# Reading a minibinder's interface with CIAO2A

The target is cytosolic iron-sulfur assembly component 2A (CIAO2A): MQRVSGLLSWTLSRVLWLSGLSEPGAARQPRIMEEKALEVYDLIRTIRDPEKPNTLEELEVVSESCVEVQEINEEEYLVIIRFTPTVPHCSLATLIGLCLRVKLQRCLPFKHKLEIYISEGTHSTEEDINKQINDKERVAAAMENPNLREIVEQCVLEPD

The starting binder has 63 residues: PDPKEIELAILRRMLMHTIIALIKLLFPNPDAKDSPEENQRKIDAAEEMIEMLKRMIREVENQ

The two are predicted to dock like this:
Amino acid sequence: MQRVSGLLSWTLSRVLWLSGLSEPGAARQPRIMEEKALEVYDLIRTIRDPEKPNTLEELEVVSESCVEVQEINEEEYLVIIRFTPTVPHCSLATLIGLCLRVKLQRCLPFKHKLEIYISEGTHSTEEDINKQINDKERVAAAMENPNLREIVEQCVLEPD
Amino acid sequence: PDPKEIELAILRRMLMHTIIALIKLLFPNPDAKDSPEENQRKIDAAEEMIEMLKRMIREVENQ
């Protein structure tokens, strides 16, 4: 039984070291939320830009720091994403927001509510774009358009 | 430069511009002056242009 005692001691040392950076209770909750945030990021980082032959990660439209996950209750999470469009074209930013929403609705394995925002900046239509992206009824109606669905599918399609 | 590649680049840019215009029509500004019927007619025109551009791209690709 020395292995169990040694493992327990090593684990405790790791927890104590991490506790020097954060509270023990906070360390448990932030680690779960951090793991979920990384899961979200892993899904969105490979989304392709609609104009450029690059992913959102490669263009720095998204980064690990742009994703925050909060617990709403035991089974449901609030996912908040703030992305930075590469160009100040409002319809392109709306399209990127739709791609984020579709990818996560389709692929995220846990129950969630999603809020998507353009990162704060000098973009004059920022407020209107944020309202469009977060209006679920308008998004659902717009996604009935086959040409919009096609371009979104091309952007969210997994690479081989 | 390859004339085929130049033509395709132009057509694909036109297609993306038309798709961007379609997105504006699907998310109309609250200040928009168009009636729902006028807005729908513009949506239909954009979709017709998209289909035409897709056909032109296919024709050039098959040359």

The site on the target includes a largely nonpolar helical surface formed by T94, L95, L98, V139, A142 and L148, bordered by Q132 and R138. The target also offers loop residues E51 and H89, and a polar patch of N145, N147 and E150. The binder meets these with two helices and their connecting loop.

Each variant is compared with its parent, the best design so far, and every mutation is in the binder. Structures and binding changes alike come from a model's predictions, not from measurements.

## The connecting loop and its neighbours

Binder F27 lies against target T94, L98, Q132, R138, V139 and A142. Does F27→D make the association less stable? Yes, it is predicted to become far less stable, and the binder cannot be placed reliably. A short, charged side chain probably leaves the ring's space unfilled and is costly to remove from water.

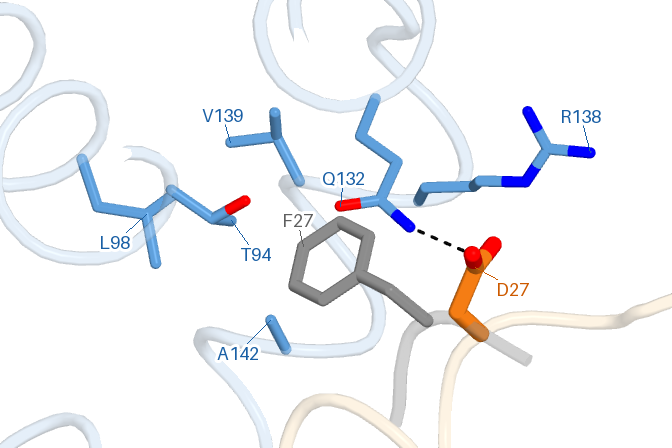
F27→D, with the old side chain gray, the new one orange, and target residues including L98, R138 and V139 blue. Dashes in these pictures mark polar contacts in a single prediction; some don't hold up in repeat predictions, and the text doesn't count them.

Binder M16 touches target P50 and E51, L26 touches target N145 and L148, and F27 occupies its pocket. Do M16→R, L26→I and F27→Y make the binder stick better? No, predicted binding is worse. With no dependable structure, the loss cannot be assigned to any one mutation.

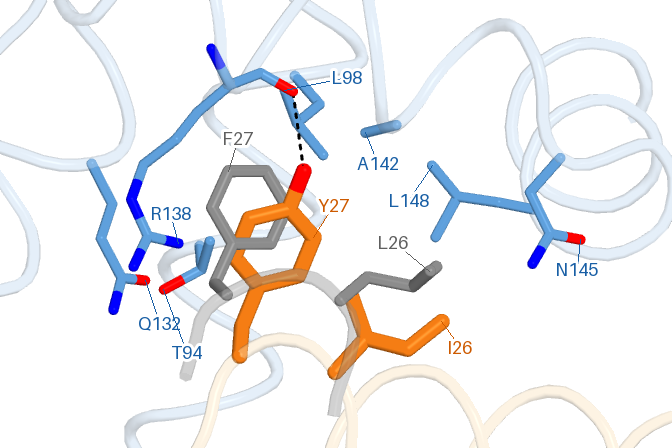
F27→Y and L26→I near target T94, R138, N145 and L148.

Binder I23, on the first helix, nestles among target S91, T94, L95 and L148. True or false: I23→R strengthens binding. False; predicted binding gets far weaker. The new contacts are uncertain, but a long, charged arginine seems poorly suited to a spot between two leucines.

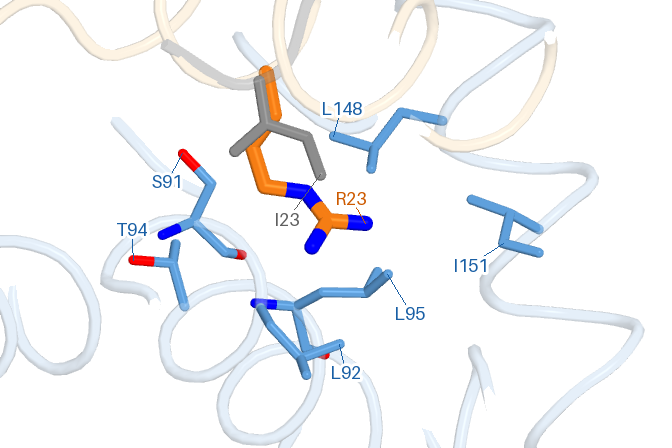
I23→R, overlaid on the parent's pose, near target S91, T94, L95 and L148.

On the binder's second helix, E47 hydrogen-bonds to target N145 and I50 rests on target N147. Would you expect E47→H and I50→T, with I23→Y beside the target's leucines, to loosen the hold? Yes, the modelled hold loosens greatly, leaving no clear binding arrangement. Tyrosine may crowd the space around position 23, though the other mutations could contribute.

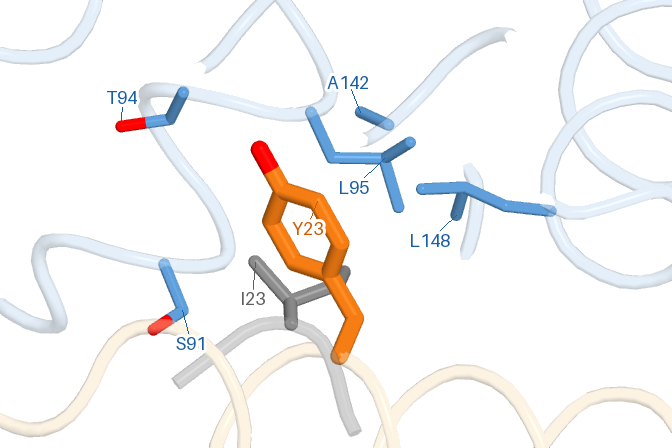
I23→Y among target S91, T94, L95, A142 and L148.

Binder I20 contacts target H89 and S91, while L26 and F27 cover the surface around target L148 and V139. Do I20→F, L26→R and F27→M compromise binding relative to the parent? Yes, severely, according to the prediction. The geometry is unresolved; adding charge beside a leucine and removing the loop's aromatic ring are both plausible costs.

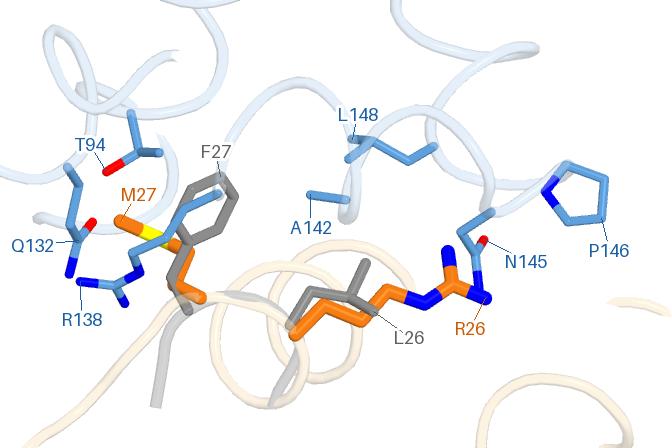
F27→M and L26→R, overlaid on the parent's pose, near target R138, A142, N145 and L148.

Next to the pocket-filling F27, binder P28 makes a backbone hydrogen bond to target R138. Binder K54 hydrogen-bonds to target N147 and forms a salt bridge with target E150. Is binding better after F27→E, P28→D and K54→R, or not? It is predicted to be much worse, with no trustworthy placement. An acid at 27 echoes F27→D and may be the main problem, although it is not isolated here.

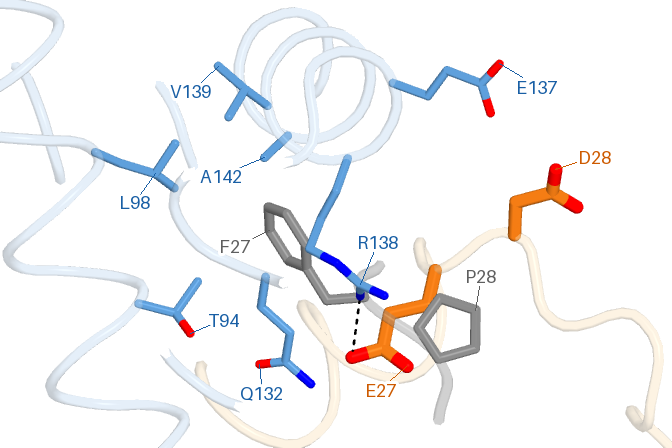
F27→E and P28→D near target L98, Q132, E137 and R138.

## The helices and the polar edges

The parent is still the starting design, with I20 against target H89 and S91. Does I20→Y make the association less stable? No, the computed association becomes far more stable, and this variant is the new parent. Y20 keeps both neighbours, extends its packing to target E51 and L92, hydrogen-bonds to E51 and makes a backbone hydrogen bond to S91. Tyrosine likely suits this mixed surface because its ring offers broad contact while its hydroxyl can donate to a carboxylate.

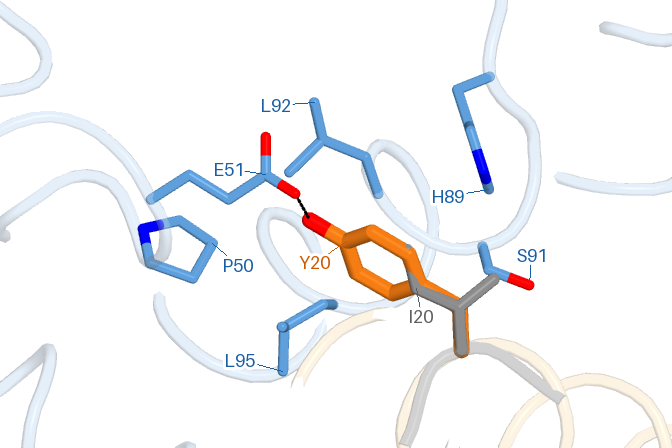
I20→Y beside target E51, H89, S91 and L92.

Binder E47 hydrogen-bonds to target N145. Does E47→N help the binder stick? Yes, predicted binding improves, and the mutation is carried forward. N47 bonds to both target N145 and N147, perhaps because an amide can donate as well as accept hydrogen bonds.

Elsewhere, binder L22 meets target N145, L26 reaches target A142, and the F27 backbone bonds to target Q132. Binder M16 loses target P50, and P28 loses its bond to target R138.

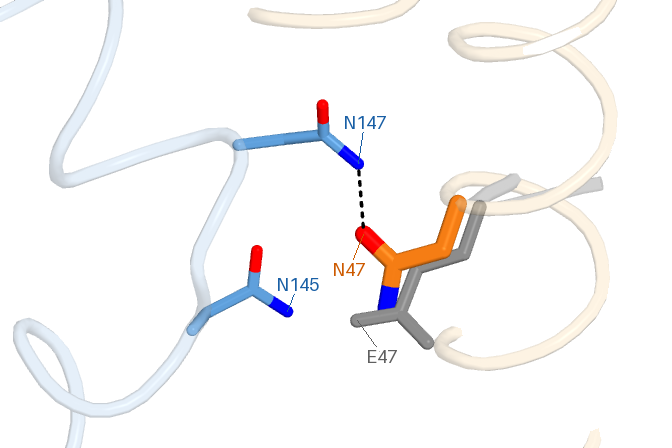
E47→N beside target N145 and N147.

Binder H17, A21 and N29 have no consistent contact with the target. True or false: H17→E, A21→Y and N29→G strengthen binding. True, modelled binding improves, and all three join the parent. E17 and Y21 still lack steady contacts, and G29 only grazes target Q132. However, binder R13 gains a salt bridge to target E51, the P28 backbone bonds to target Q132, and P30 settles against target D128. The benefit may be indirect, with glycine perhaps letting the loop adjust, but no single mutation can be credited.

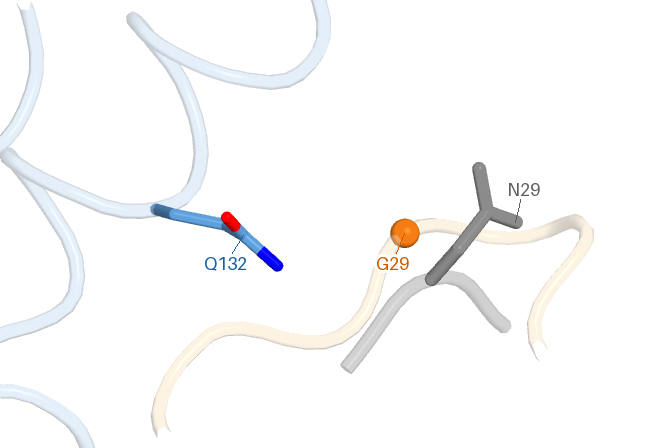
N29→G near target Q132.

Binder K24 just brushes target S91. Would you expect K24→Y to loosen the hold? No, the predicted hold is essentially unchanged, and the parent stays. Y24 makes equally scant contact, so its ring probably has little to work with.

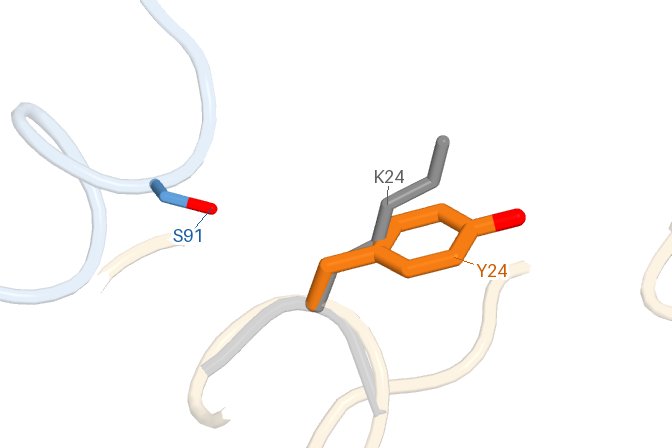
K24→Y near target S91.

Binder L26 contacts target A142, N145 and L148, while I43 skims target N145 and I50 rests on target N147. Do L26→N, I43→Y and I50→S compromise binding? Yes, it is predicted to weaken. New hydrogen bonds do appear, from the N26 backbone to target R138, Y43 to target N145 and S50 to target N147. But position 26 no longer reaches target L148, and polar bonds, which compete with water, may not repay that lost packing.

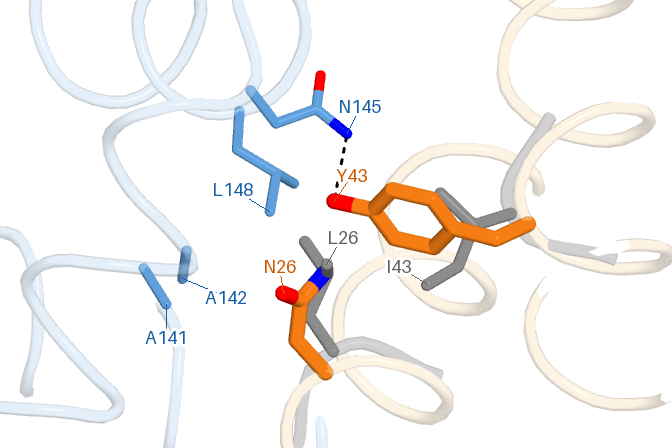
L26→N and I43→Y near target A141, A142, N145 and L148.

## The aromatic contacts and the asparagine patch

Binder M16 touches target E51, Y20 hydrogen-bonds to it, and F27 reaches target L98 and V139. Is binding better after M16→Q, Y20→F and F27→Y, or not? No, the prediction is far worse. Q16 still touches target E51, but F20 loses it, and Y27 loses target L98 and V139. Removing a hydroxyl from a polar partner and adding one at a nonpolar pocket could both hurt.

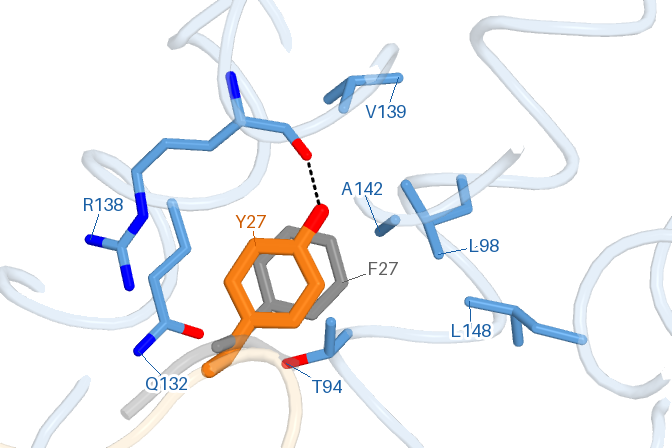
F27→Y with target T94, L98, R138 and V139.

Binder G29 and I43 lightly touch target Q132 and N145, respectively, and N47 bonds to target N145 and N147. Do G29→S, I43→V and N47→D destabilize the association? No, computed stability is about the same, so the parent is retained. S29 and V43 make little or no contact, while D47 keeps both bonds. Since aspartate matches asparagine in length, reach may matter more here than the amide itself.

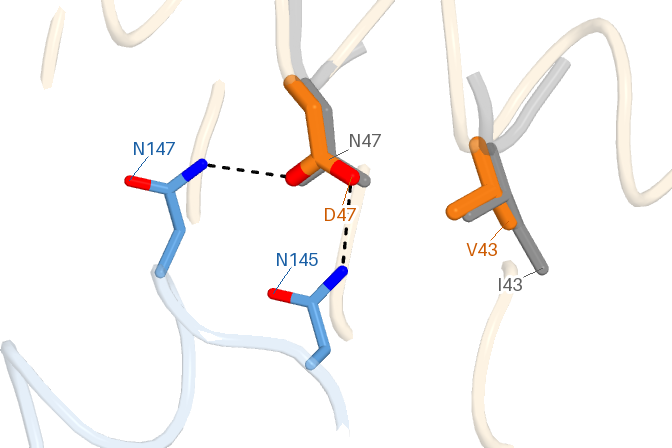
N47→D and I43→V near target N145 and N147.

Binder I50 leans on target N147. Does I50→A make the binder stick better? No, predicted binding stays roughly where it was, and I50 is kept. Alanine still touches target N147, as binder I19 now does, suggesting that bulk at 50 is dispensable.

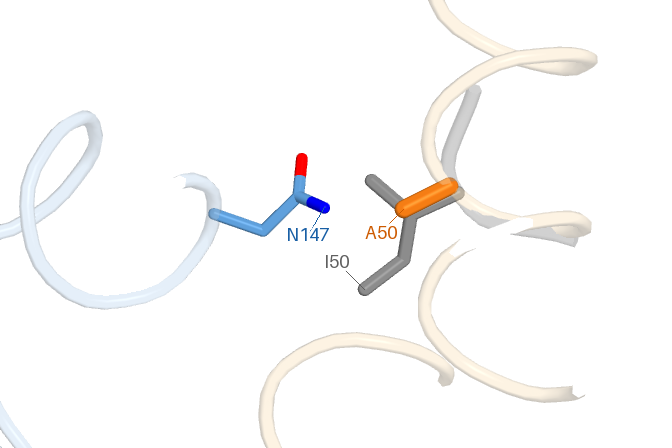
I50→A beside target N147.

Binder Y20 engages target E51 and H89, F27 fills its pocket, and N47 links target N145 and N147. True or false: Y20→H, F27→Y and N47→L strengthen binding. False; expected binding is much weaker, and no reliable complex emerges. Leucine's side chain cannot hydrogen-bond and histidine is shorter than tyrosine, so several contacts may fail together.

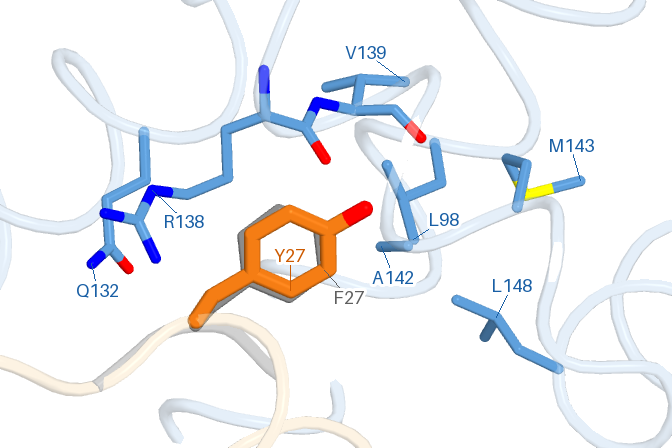
F27→Y, overlaid on the parent's pose, near target L98, R138, V139 and A142.

Would you expect F27→Y alone, changing the ring that touches target L98 and V139, to loosen the hold? Yes, it loosens in the model. Y27 loses both of those contacts, and binder P28 and P30 lose their links to target Q132 and D128. The hydroxyl probably keeps the ring from seating fully. The two preceding variants containing Y27 lose more from this same parent, suggesting that their other mutations add to the cost.

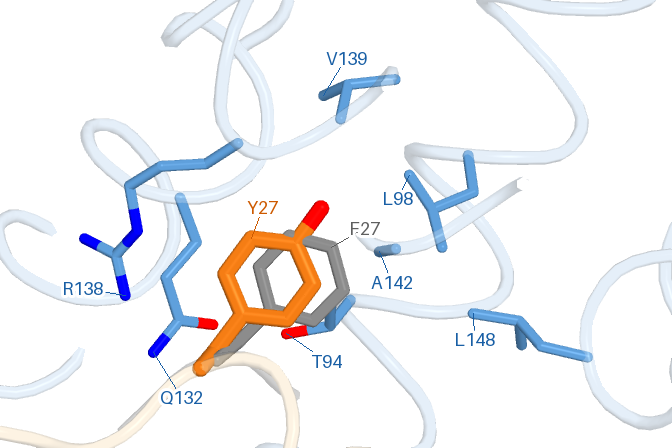
F27→Y among target L98, Q132, V139 and A142.

Besides filling the pocket, binder F27 bonds through its backbone to target Q132. Does F27→Q compromise binding? Yes, predicted binding falls. Q27 keeps that bond and adds one to the backbone of target R138, but gives up target T94, L98 and V139. A polar contact seems a poor exchange for the ring's packing.

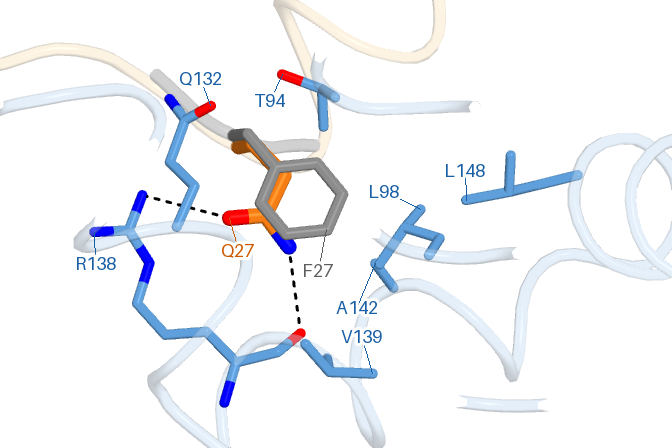
F27→Q among target T94, L98, Q132, R138 and V139.

Binder I43 only grazes target N145. Is binding better after I43→Q, or not? It is predicted to be about the same, and the parent stands. Q43 finds no lasting partner, consistent with a peripheral position.

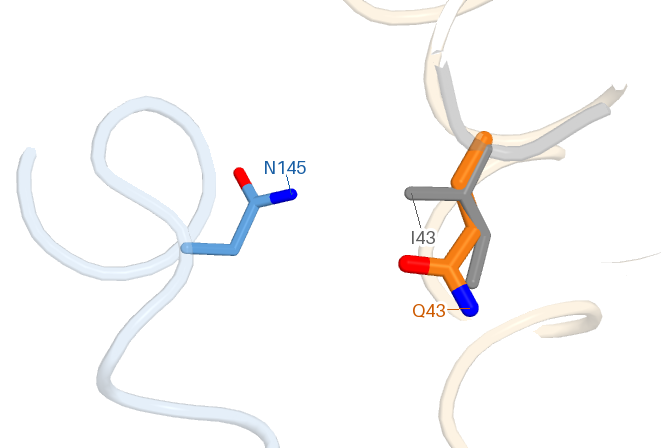
I43→Q near target N145.

## What this target wants from a binder

The best design overall, predicted to bind far better than the start, carries H17→E, I20→Y, A21→Y, N29→G and E47→N: PDPKEIELAILRRMLMETIYYLIKLLFPGPDAKDSPEENQRKIDAANEMIEMLKRMIREVENQ

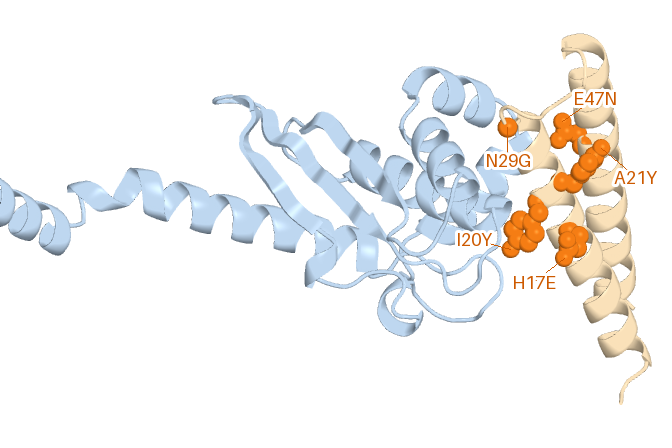
The final complex, with the target pale blue, the binder pale orange and side chains that differ from the start as orange spheres.

The predictions favor a nonpolar centre of binder I23, L26 and F27. Phenylalanine at 27 outranks aspartate, glutamine and even tyrosine, probably because it reaches target L98 and V139. The case for L26 is less direct, since it changes only alongside other residues.

Around that centre, they favor tyrosine at binder position 20, spanning target E51, H89, S91 and L92, and a short polar side chain at 47, asparagine or probably aspartate, facing target N145 and N147. Binder R13 and K54 add modelled salt bridges, though neither is tested alone, while positions 24, 43 and 50 tolerate the single mutations tried.

They disfavor arginine at 23, charged or polar groups at 27, and trading central nonpolar packing for extra hydrogen bonds.